# Editing a nanobody against a Frankia regulator

The starting design was a nanobody (VHH) of 119 residues, directed at a putative transcriptional regulator from Frankia. Residues are numbered sequentially along each chain, without an antibody numbering scheme.

Target sequence: MSRKNAHHHGEAASESDADSAAGVQRVRERLRAIRQLRGLTQQQVADRCGLTRTAVTDLESGRRRDISLGQALIIASALDVDLGRLLDPEPLDIVLARVQ

Starting design: QVQLQESGGGLVQAGGSLRLSCAASGISISGQAVAWYRQTPGKQRERIAIIITEDIIFYVDSVKGRFTISRDDAKNTMYLQMNSLIPEDTAVYYCNLNYLGPDLSDIFWGRGTQVTVSS

Backbone model:
């Protein structure tokens, strides 16, 4: 179990927080890259999944530290991609080639 | 104002080469997805090449091996090198920028440049 919550301004994250942050960052990068591959704006994705444009931009930019499973599912549906592609351990270029 | 301006189109013999340039002004292309599309009359505009990150590039099969997309972020310009041209490559070519910034997210298009490949 994580011992203490790291806060902003340079405090190191716990090991489990670092693993979680890396996983969320991978999903974030894939959402942005797949959206760009599909030729969609953030507004178009938001329209498809019933989110505000700001919710999509916050998620892509990293202003939101976490991504809920529900958000991942609806955005994956809006991008016409299986959720597994967002979690796939393969390098990004391989993932993008498969969802093309 | 944001503008994308293509250049380098024209008439070329089959088997020849052209290099298209697309200079962006009013916005930076650095870190953004850039692409080339082409369109013939009566058909939908087709994306033929895209750079997603600095090093992830996709081409449609019809141009793979013949066309090369590239970018020069210092010059704020993207390029399309077109080799071994065939008459079927005749089209209007458009550059495309899928922009994500802190205050703006939008897709920008160039005005297009005609490429005509004669047999």
């Amino acid at each position: 179990m994580s011992r203490k919550n790291a806060h902003h301004h340079g405090e190191a994250a716990s090991e489990s927080d670092a693993d979680s942050a890396a996983g969320v960052q991978r999903v974030r990068e894939r959402l942005r890259a797949i959206r760009q591959l599909r030729g969609l704006t953030q507004q178009q994705v938001a329209d498809r999944c019933g989110l505000t444009r700001t919710a999509v931009t916050d998620l892509e930019s990293g202003r939101r530290r976490d991504i809920s499973l529900g958000q991942a599912l609806i955005i994956a549906s809006a991008l016409d991609v299986d959720l597994g592609r967002l979690l796939d351990p393969e390098p990004l270029d391989i993932v993008l080639a498969r969802v093309q | 104002q944001v503008q994308l301006q293509e250049s380098g189109g024209g008439l070329v013999q089959a088997g020849g080469s052209l290099r298209l340039s697309c200079a962006a002004s009013g916005i930076s292309i650095s870190g953004q997805a850039v692409a080339w599309y082409r369109q013939t009359p009566g058909k939908q505009r087709e994306r033929i090449a895209i750079i997603i990150t600095e090093d992830i590039i996709f081409y449609v099969d019809s141009v793979k091996g013949r066309f090369t997309i590239s970018r020069d972020d210092a010059k704020n310009t993207m390029y399309l090198q077109m080799n071994s041209l065939i008459p079927e490559d005749t089209a209007v070519y458009y550059c495309n920028l899928n922009y994500l910034g802190p205050d703006l997210s939008d897709i920008f298009w160039g005005r297009g440049t005609q490429v005509t490949v004669s047999s």

All structures and outcomes described here were computed, and none was measured in a laboratory.

The nanobody sat on a largely helical surface. In CDR1, the backbone of Gly31 formed a hydrogen bond with target Arg32, and Ala33 rested on target Gln36. Framework Arg47 bonded to the backbone of target Leu37. In CDR2, Ile52, Ile56 and Phe58 covered a mostly nonpolar patch that included target Leu37, Leu92 and Leu96. In CDR3, Asn98 and Ser105 made hydrogen bonds with target Arg35 and Gln42 respectively, Leu100 lay against target Arg32 and Gln42, and Ile107 against target Thr41.

Each mutant was made from the best design so far, called the reference, and compared with it. An edit was carried forward only if it improved predicted binding.

## 1. Binder Gln32

With tryptophan in place of Gln32, predicted binding was weaker than for the reference. This CDR1 glutamine had only grazed target Arg32. An indole ring can stack against arginine, but the mutant could not be placed reliably on the target, perhaps because the ring was too bulky for the site.

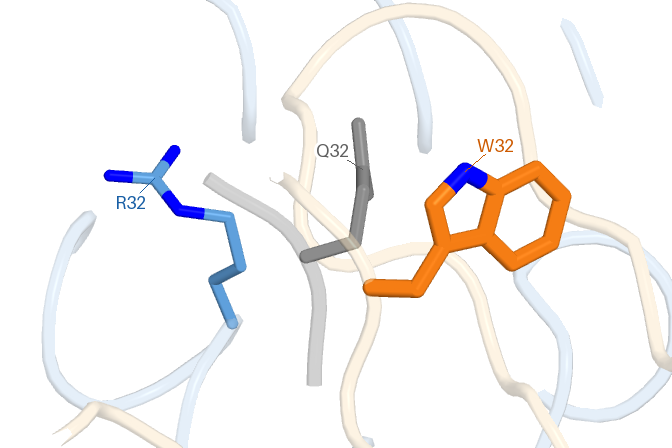
Tryptophan in place of binder Gln32 is shown near target Arg32, with the old side chain gray, the new one orange and target residues blue. These views use one predicted model apiece and draw its polar contacts as dashes; only those that persist from model to model count as bonds in the text.

## 2. Binder Asp106

For asparagine in place of Asp106, the prediction was parity with the reference. Both side chains merely brushed target Thr41 from CDR3. The edit removed a negative charge while preserving shape, so that charge seemed to contribute little. Aspartate was retained.

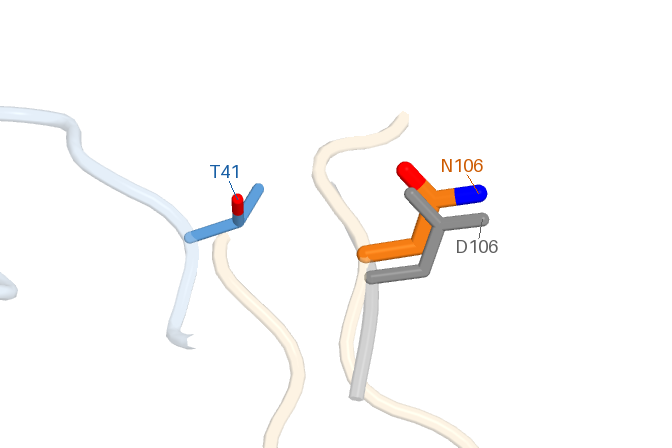
Asparagine in place of binder Asp106 is shown with target Thr41.

## 3. Binder Phe58

Tyrosine in place of Phe58 rendered the binder less potent in the prediction. The CDR2 phenylalanine had nestled against target Leu37, Leu96, Ala97 and Gln100, whereas the mutant had no dependable binding mode. Tyrosine adds only a hydroxyl, which may have lacked room or a hydrogen-bonding partner in these mostly nonpolar surroundings.

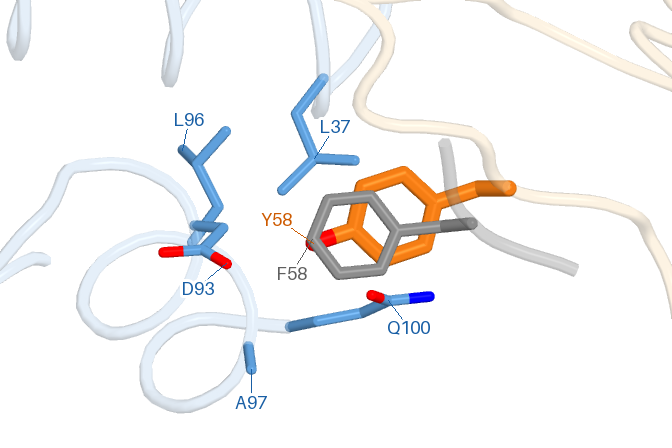
Tyrosine in place of binder Phe58 is shown among target Leu37, Leu96, Ala97 and Gln100.

## 4. Binder Ile56

When aspartate was introduced in place of Ile56, the computed verdict was impaired binding. The CDR2 isoleucine had lain across target Leu92, Asp93 and Leu96, and without it the arrangement of the complex became uncertain. A carboxylate would be a poor partner for the leucines and could also be repelled by Asp93.

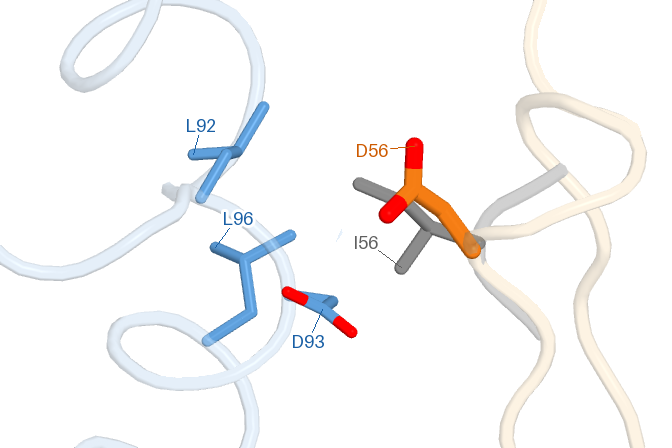
Aspartate in place of binder Ile56 is overlaid on the reference pose beside target Leu92, Asp93 and Leu96.

## 5. Binder Asn98

With leucine in place of Asn98, modelled binding strength fell below that of the reference. The CDR3 asparagine had formed a hydrogen bond with target Arg35 and leaned on target Gln36. Leucine is similar in size but cannot make that bond, and no convincing complex emerged. The polar link may have helped to position this version of the binder.

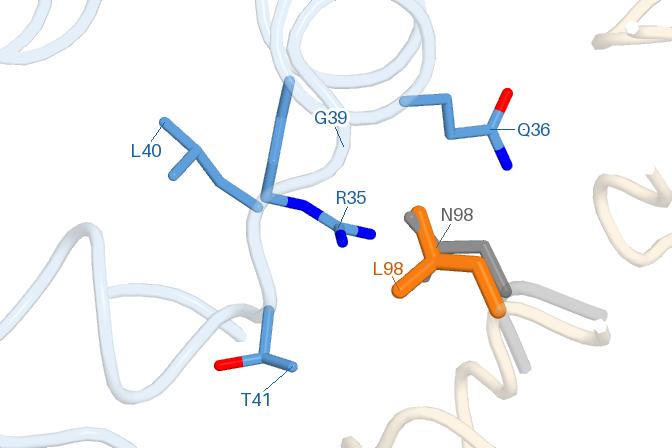
Leucine in place of binder Asn98 is shown with target Arg35, Gln36, Gly39, Leu40 and Thr41.

## 6. Binder Ile56

For histidine in place of Ile56, the computed result was a loss of binding relative to the reference. As with aspartate, a well-defined fit against target Leu92, Asp93 and Leu96 gave way to an uncertain one. Histidine is usually uncharged, so repulsion was unlikely to explain both results. The shared cause was more probably the loss of a branched hydrocarbon against the leucines.

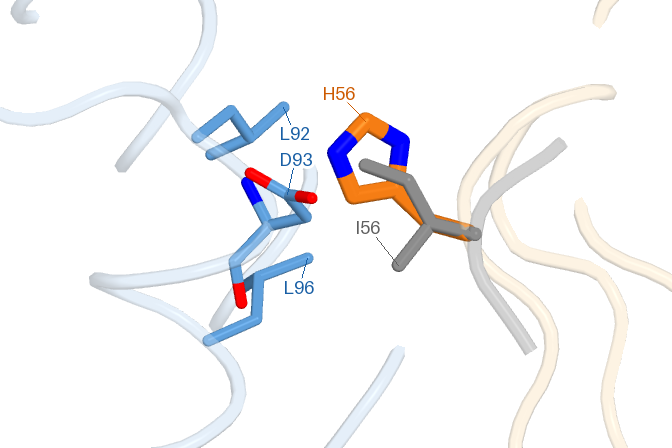
Histidine in place of binder Ile56 is shown beside target Leu92, Asp93 and Leu96.

## 7. Binder Phe58

Valine in place of Phe58 was predicted to make the binder less potent, and the mutant found no settled position on the target. Valine is nonpolar but probably too short to span target Leu37, Leu96, Ala97 and Gln100 as the ring had. Together with the tyrosine result, this suggested a site sensitive to both size and polarity.

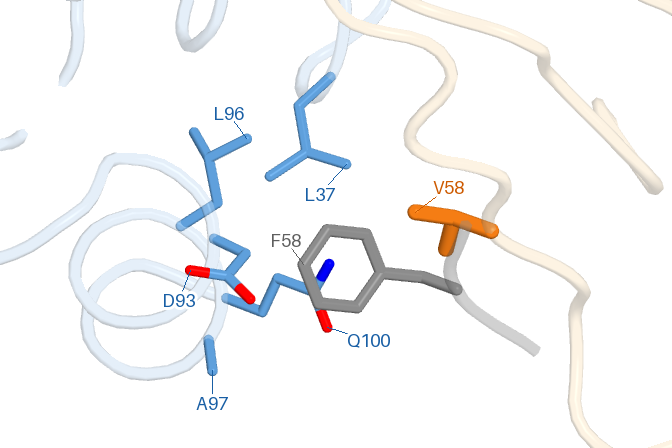
Valine in place of binder Phe58 is shown among target Leu37, Leu96, Ala97 and Gln100.

## 8. Binder Ala33

With proline in place of Ala33, the prediction was impairment. The alanine's methyl group had rested on target Gln36, but the mutant's placement was unreliable. Proline restricts the backbone and removes its amide hydrogen, so it may have distorted the end of CDR1 and spoiled that close fit.

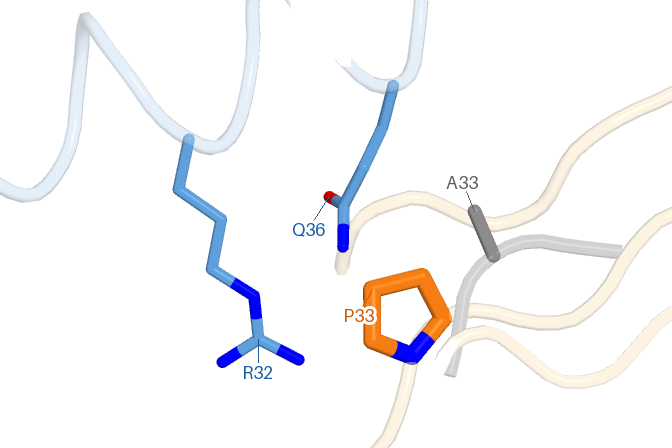
Proline in place of binder Ala33 is shown near target Arg32 and Gln36.

## 9. Binder Gln32

Predicted binding with phenylalanine in place of Gln32 was lower than for the reference. Like tryptophan, it replaced a faint contact with target Arg32 and left the complex poorly defined. So slight a contact did not explain either loss, although aromatic rings may have disturbed the shape of CDR1.

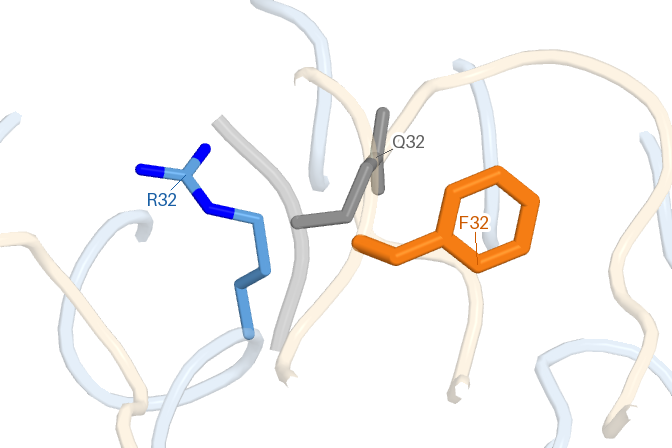
Phenylalanine in place of binder Gln32 is shown near target Arg32.

## 10. Binder Ile50

For lysine in place of Ile50, the modelled result was a loss relative to the reference. This CDR2 isoleucine had made only glancing contact with target Gln36 and Leu37, yet the mutant yielded no trustworthy pose. A long, positive side chain may have been unwelcome on a target helix already rich in arginine.

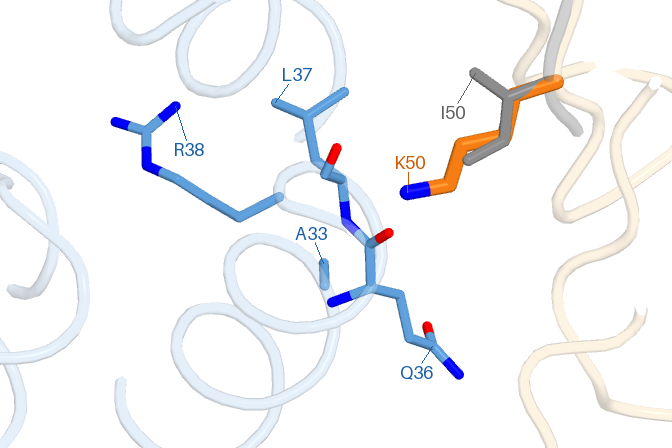
Lysine in place of binder Ile50 is overlaid on the reference pose near target Ala33, Gln36, Leu37 and Arg38.

## 11. Binder Ser105

Aspartate in place of Ser105 rendered the binder far more potent in the prediction, and this mutant became the reference. The CDR3 serine had touched and hydrogen-bonded to target Gln42. Aspartate fitted against target Thr41, Gln42 and Arg53, bonded to the backbone of Gln42 and Gln43, and formed a salt bridge with Arg53.

Those glutamines begin a helix, where exposed backbone amides offer hydrogen bonds to a carboxylate. Such helix capping, helped by the nearby positive charge, plausibly explained the gain. Elsewhere, binder Ile52 picked up contact with target Gln36, while binder Asn98 lost its bond to target Arg35 and binder Leu100 its contact with target Arg32.

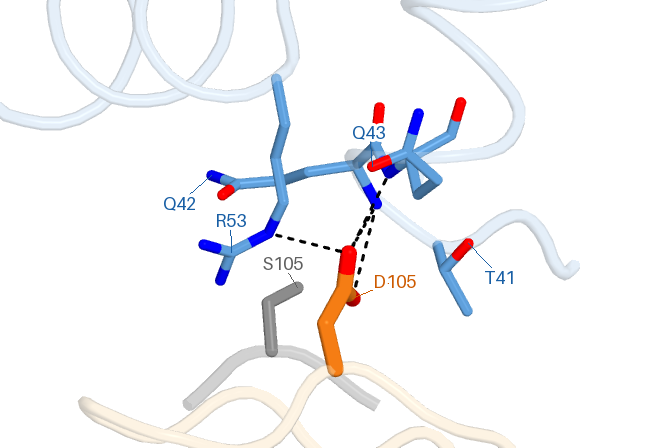
Aspartate in place of binder Ser105 is shown with target Thr41, Gln42, Gln43 and Arg53.

## 12. Binder Ile107

When serine was introduced in place of Ile107, the computed verdict was weaker binding. The CDR3 isoleucine had pressed against Thr41 in a target loop, which serine scarcely reached. Threonine carries a methyl group as well as a hydroxyl, and covering it with a sizeable nonpolar side chain appeared useful.

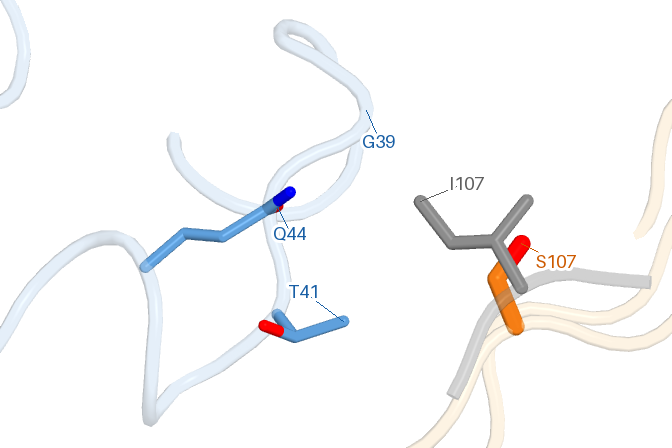
Serine in place of binder Ile107 is shown near target Gly39, Thr41 and Gln44.

## 13. Binder Ala33

With glycine in place of Ala33, expected binding strength was lower than for the reference. Removing the methyl group left almost no contact with target Gln36 and may also have loosened the backbone. Since proline had also lost ground, the position seemed to suit a small side chain with ordinary backbone geometry.

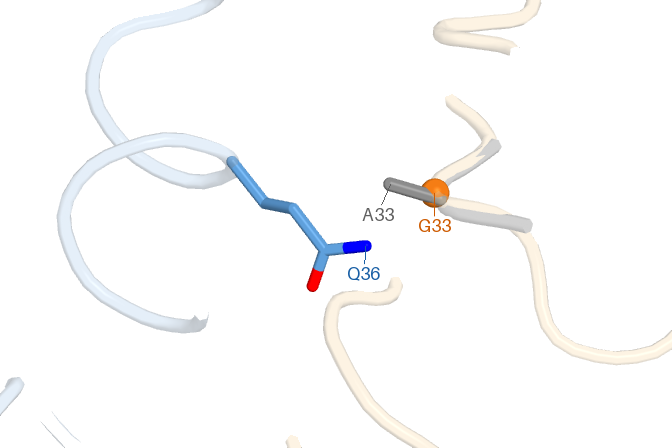
Glycine in place of binder Ala33 is shown beside target Gln36.

## 14. Binder Asp105

For phenylalanine in place of Asp105, the predicted result was a large loss relative to the reference, and no credible docking remained. The ring could neither accept hydrogen bonds from the backbone of target Gln42 and Gln43 nor form a salt bridge with target Arg53. This supported the inference that the site favored a compact, negative group.

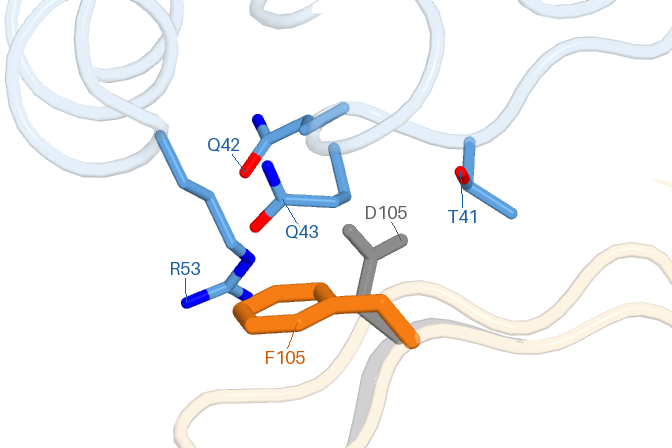
Phenylalanine in place of binder Asp105 is overlaid on the reference pose near target Thr41, Gln42, Gln43 and Arg53.

## 15. Binder Ile52

Leucine in place of Ile52 left the binder about as potent as before in the prediction. This CDR2 position kept its contact with target Gln36 but gave up target Ala33, and binder Ile56 drew away from target Asp93 and Leu96. Meanwhile, binder Arg47 gained a hydrogen bond to target Gln100, and binder Ile107 reached target Leu40. The shifts apparently balanced, and isoleucine stayed.

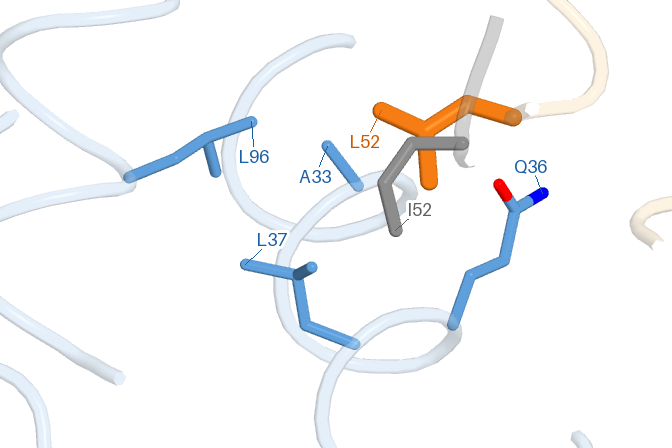
Leucine in place of binder Ile52 is shown with target Ala33, Gln36, Leu37 and Leu96.

## 16. Binder Leu100

With aspartate in place of Leu100, the computed verdict was improved binding, and the edit joined Asp105 in a new reference. The CDR3 leucine had by then rested only on target Gln42. Aspartate kept that contact, lay against target Arg35, and formed salt bridges with target Arg32 and Arg35. It also came close to the negatively charged target Glu60, but attraction to the arginines seemed to outweigh this repulsion.

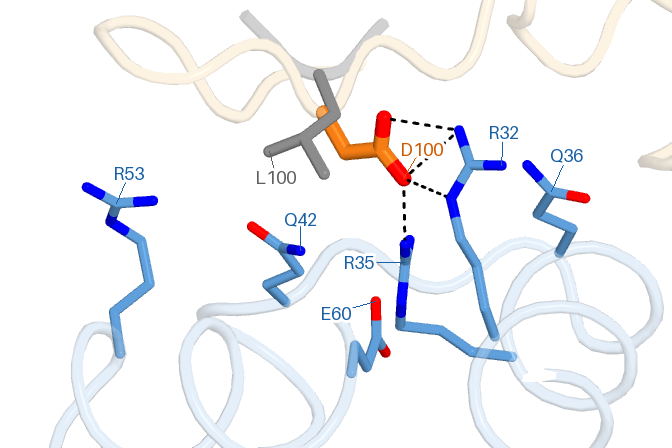
Aspartate in place of binder Leu100 is shown with target Arg32, Arg35, Gln42 and Glu60.

## 17. Binder Asn98

With leucine in place of Asn98, now alongside Asp100 and Asp105, predicted binding was level with the reference. In this background the asparagine had bonded to the backbone of target Leu40. Leucine traded that bond for packing against target Gln36, Gly39, Leu40 and Thr41, and was not carried forward.

The same edit had weakened predicted binding in the starting design. The added aspartates may have anchored CDR3 well enough to make this hydrogen bond dispensable, though the comparison could not separate their roles.

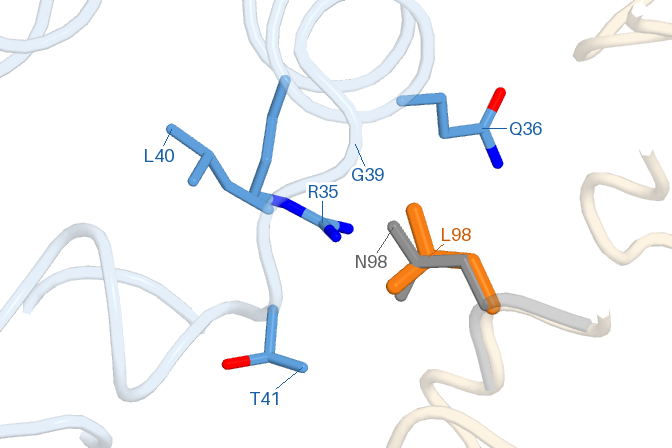
Leucine in place of binder Asn98 is shown near target Arg35, Gln36, Gly39, Leu40 and Thr41.

## The final design

The best design was mutant 16, with aspartate in place of both Leu100 and Ser105.

Final sequence: QVQLQESGGGLVQAGGSLRLSCAASGISISGQAVAWYRQTPGKQRERIAIIITEDIIFYVDSVKGRFTISRDDAKNTMYLQMNSLIPEDTAVYYCNLNYDGPDLDDIFWGRGTQVTVSS

Its interface was modelled with confidence, and its predicted binding was far stronger than that of the starting design. Binder Asp105 still bonded to the backbone of target Gln42 and Gln43, but touched target Arg53 without a salt bridge, making the backbone bonds the more consistent feature.

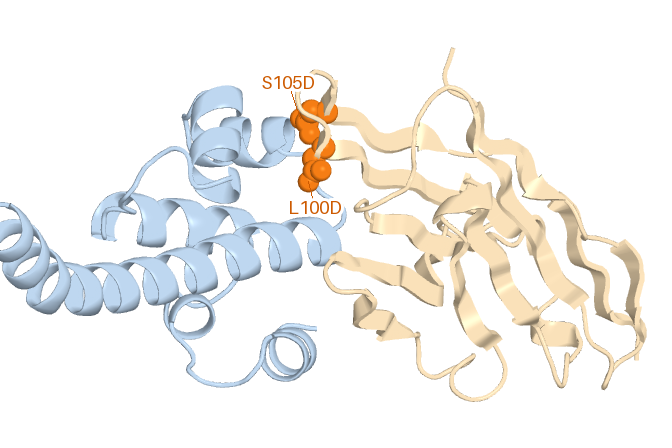
The whole final complex is shown with the target pale blue, the binder pale orange and the side chains that differ from the start as orange spheres.

## What the target wanted from a binder

The predictions favored short acidic side chains in CDR3, placed against specific partners. Binder Asp105 met the exposed backbone of target Gln42 and Gln43, and binder Asp100 paired with target Arg32 and Arg35. Negative charge mattered little at binder position 106.

They also favored nonpolar cover for the target's leucine patch, supplied by binder Ile56 and Phe58, with isoleucine or leucine at position 52. Binder Ala33 suited target Gln36, and binder Ile107 suited target Thr41. Position 98 accepted asparagine or leucine once both new aspartates were present.

The binder edits to avoid, by these predictions, were aromatic rings at 32 or 105, proline or glycine at 33, lysine at 50, polar side chains at 56, tyrosine or valine at 58, and serine at 107.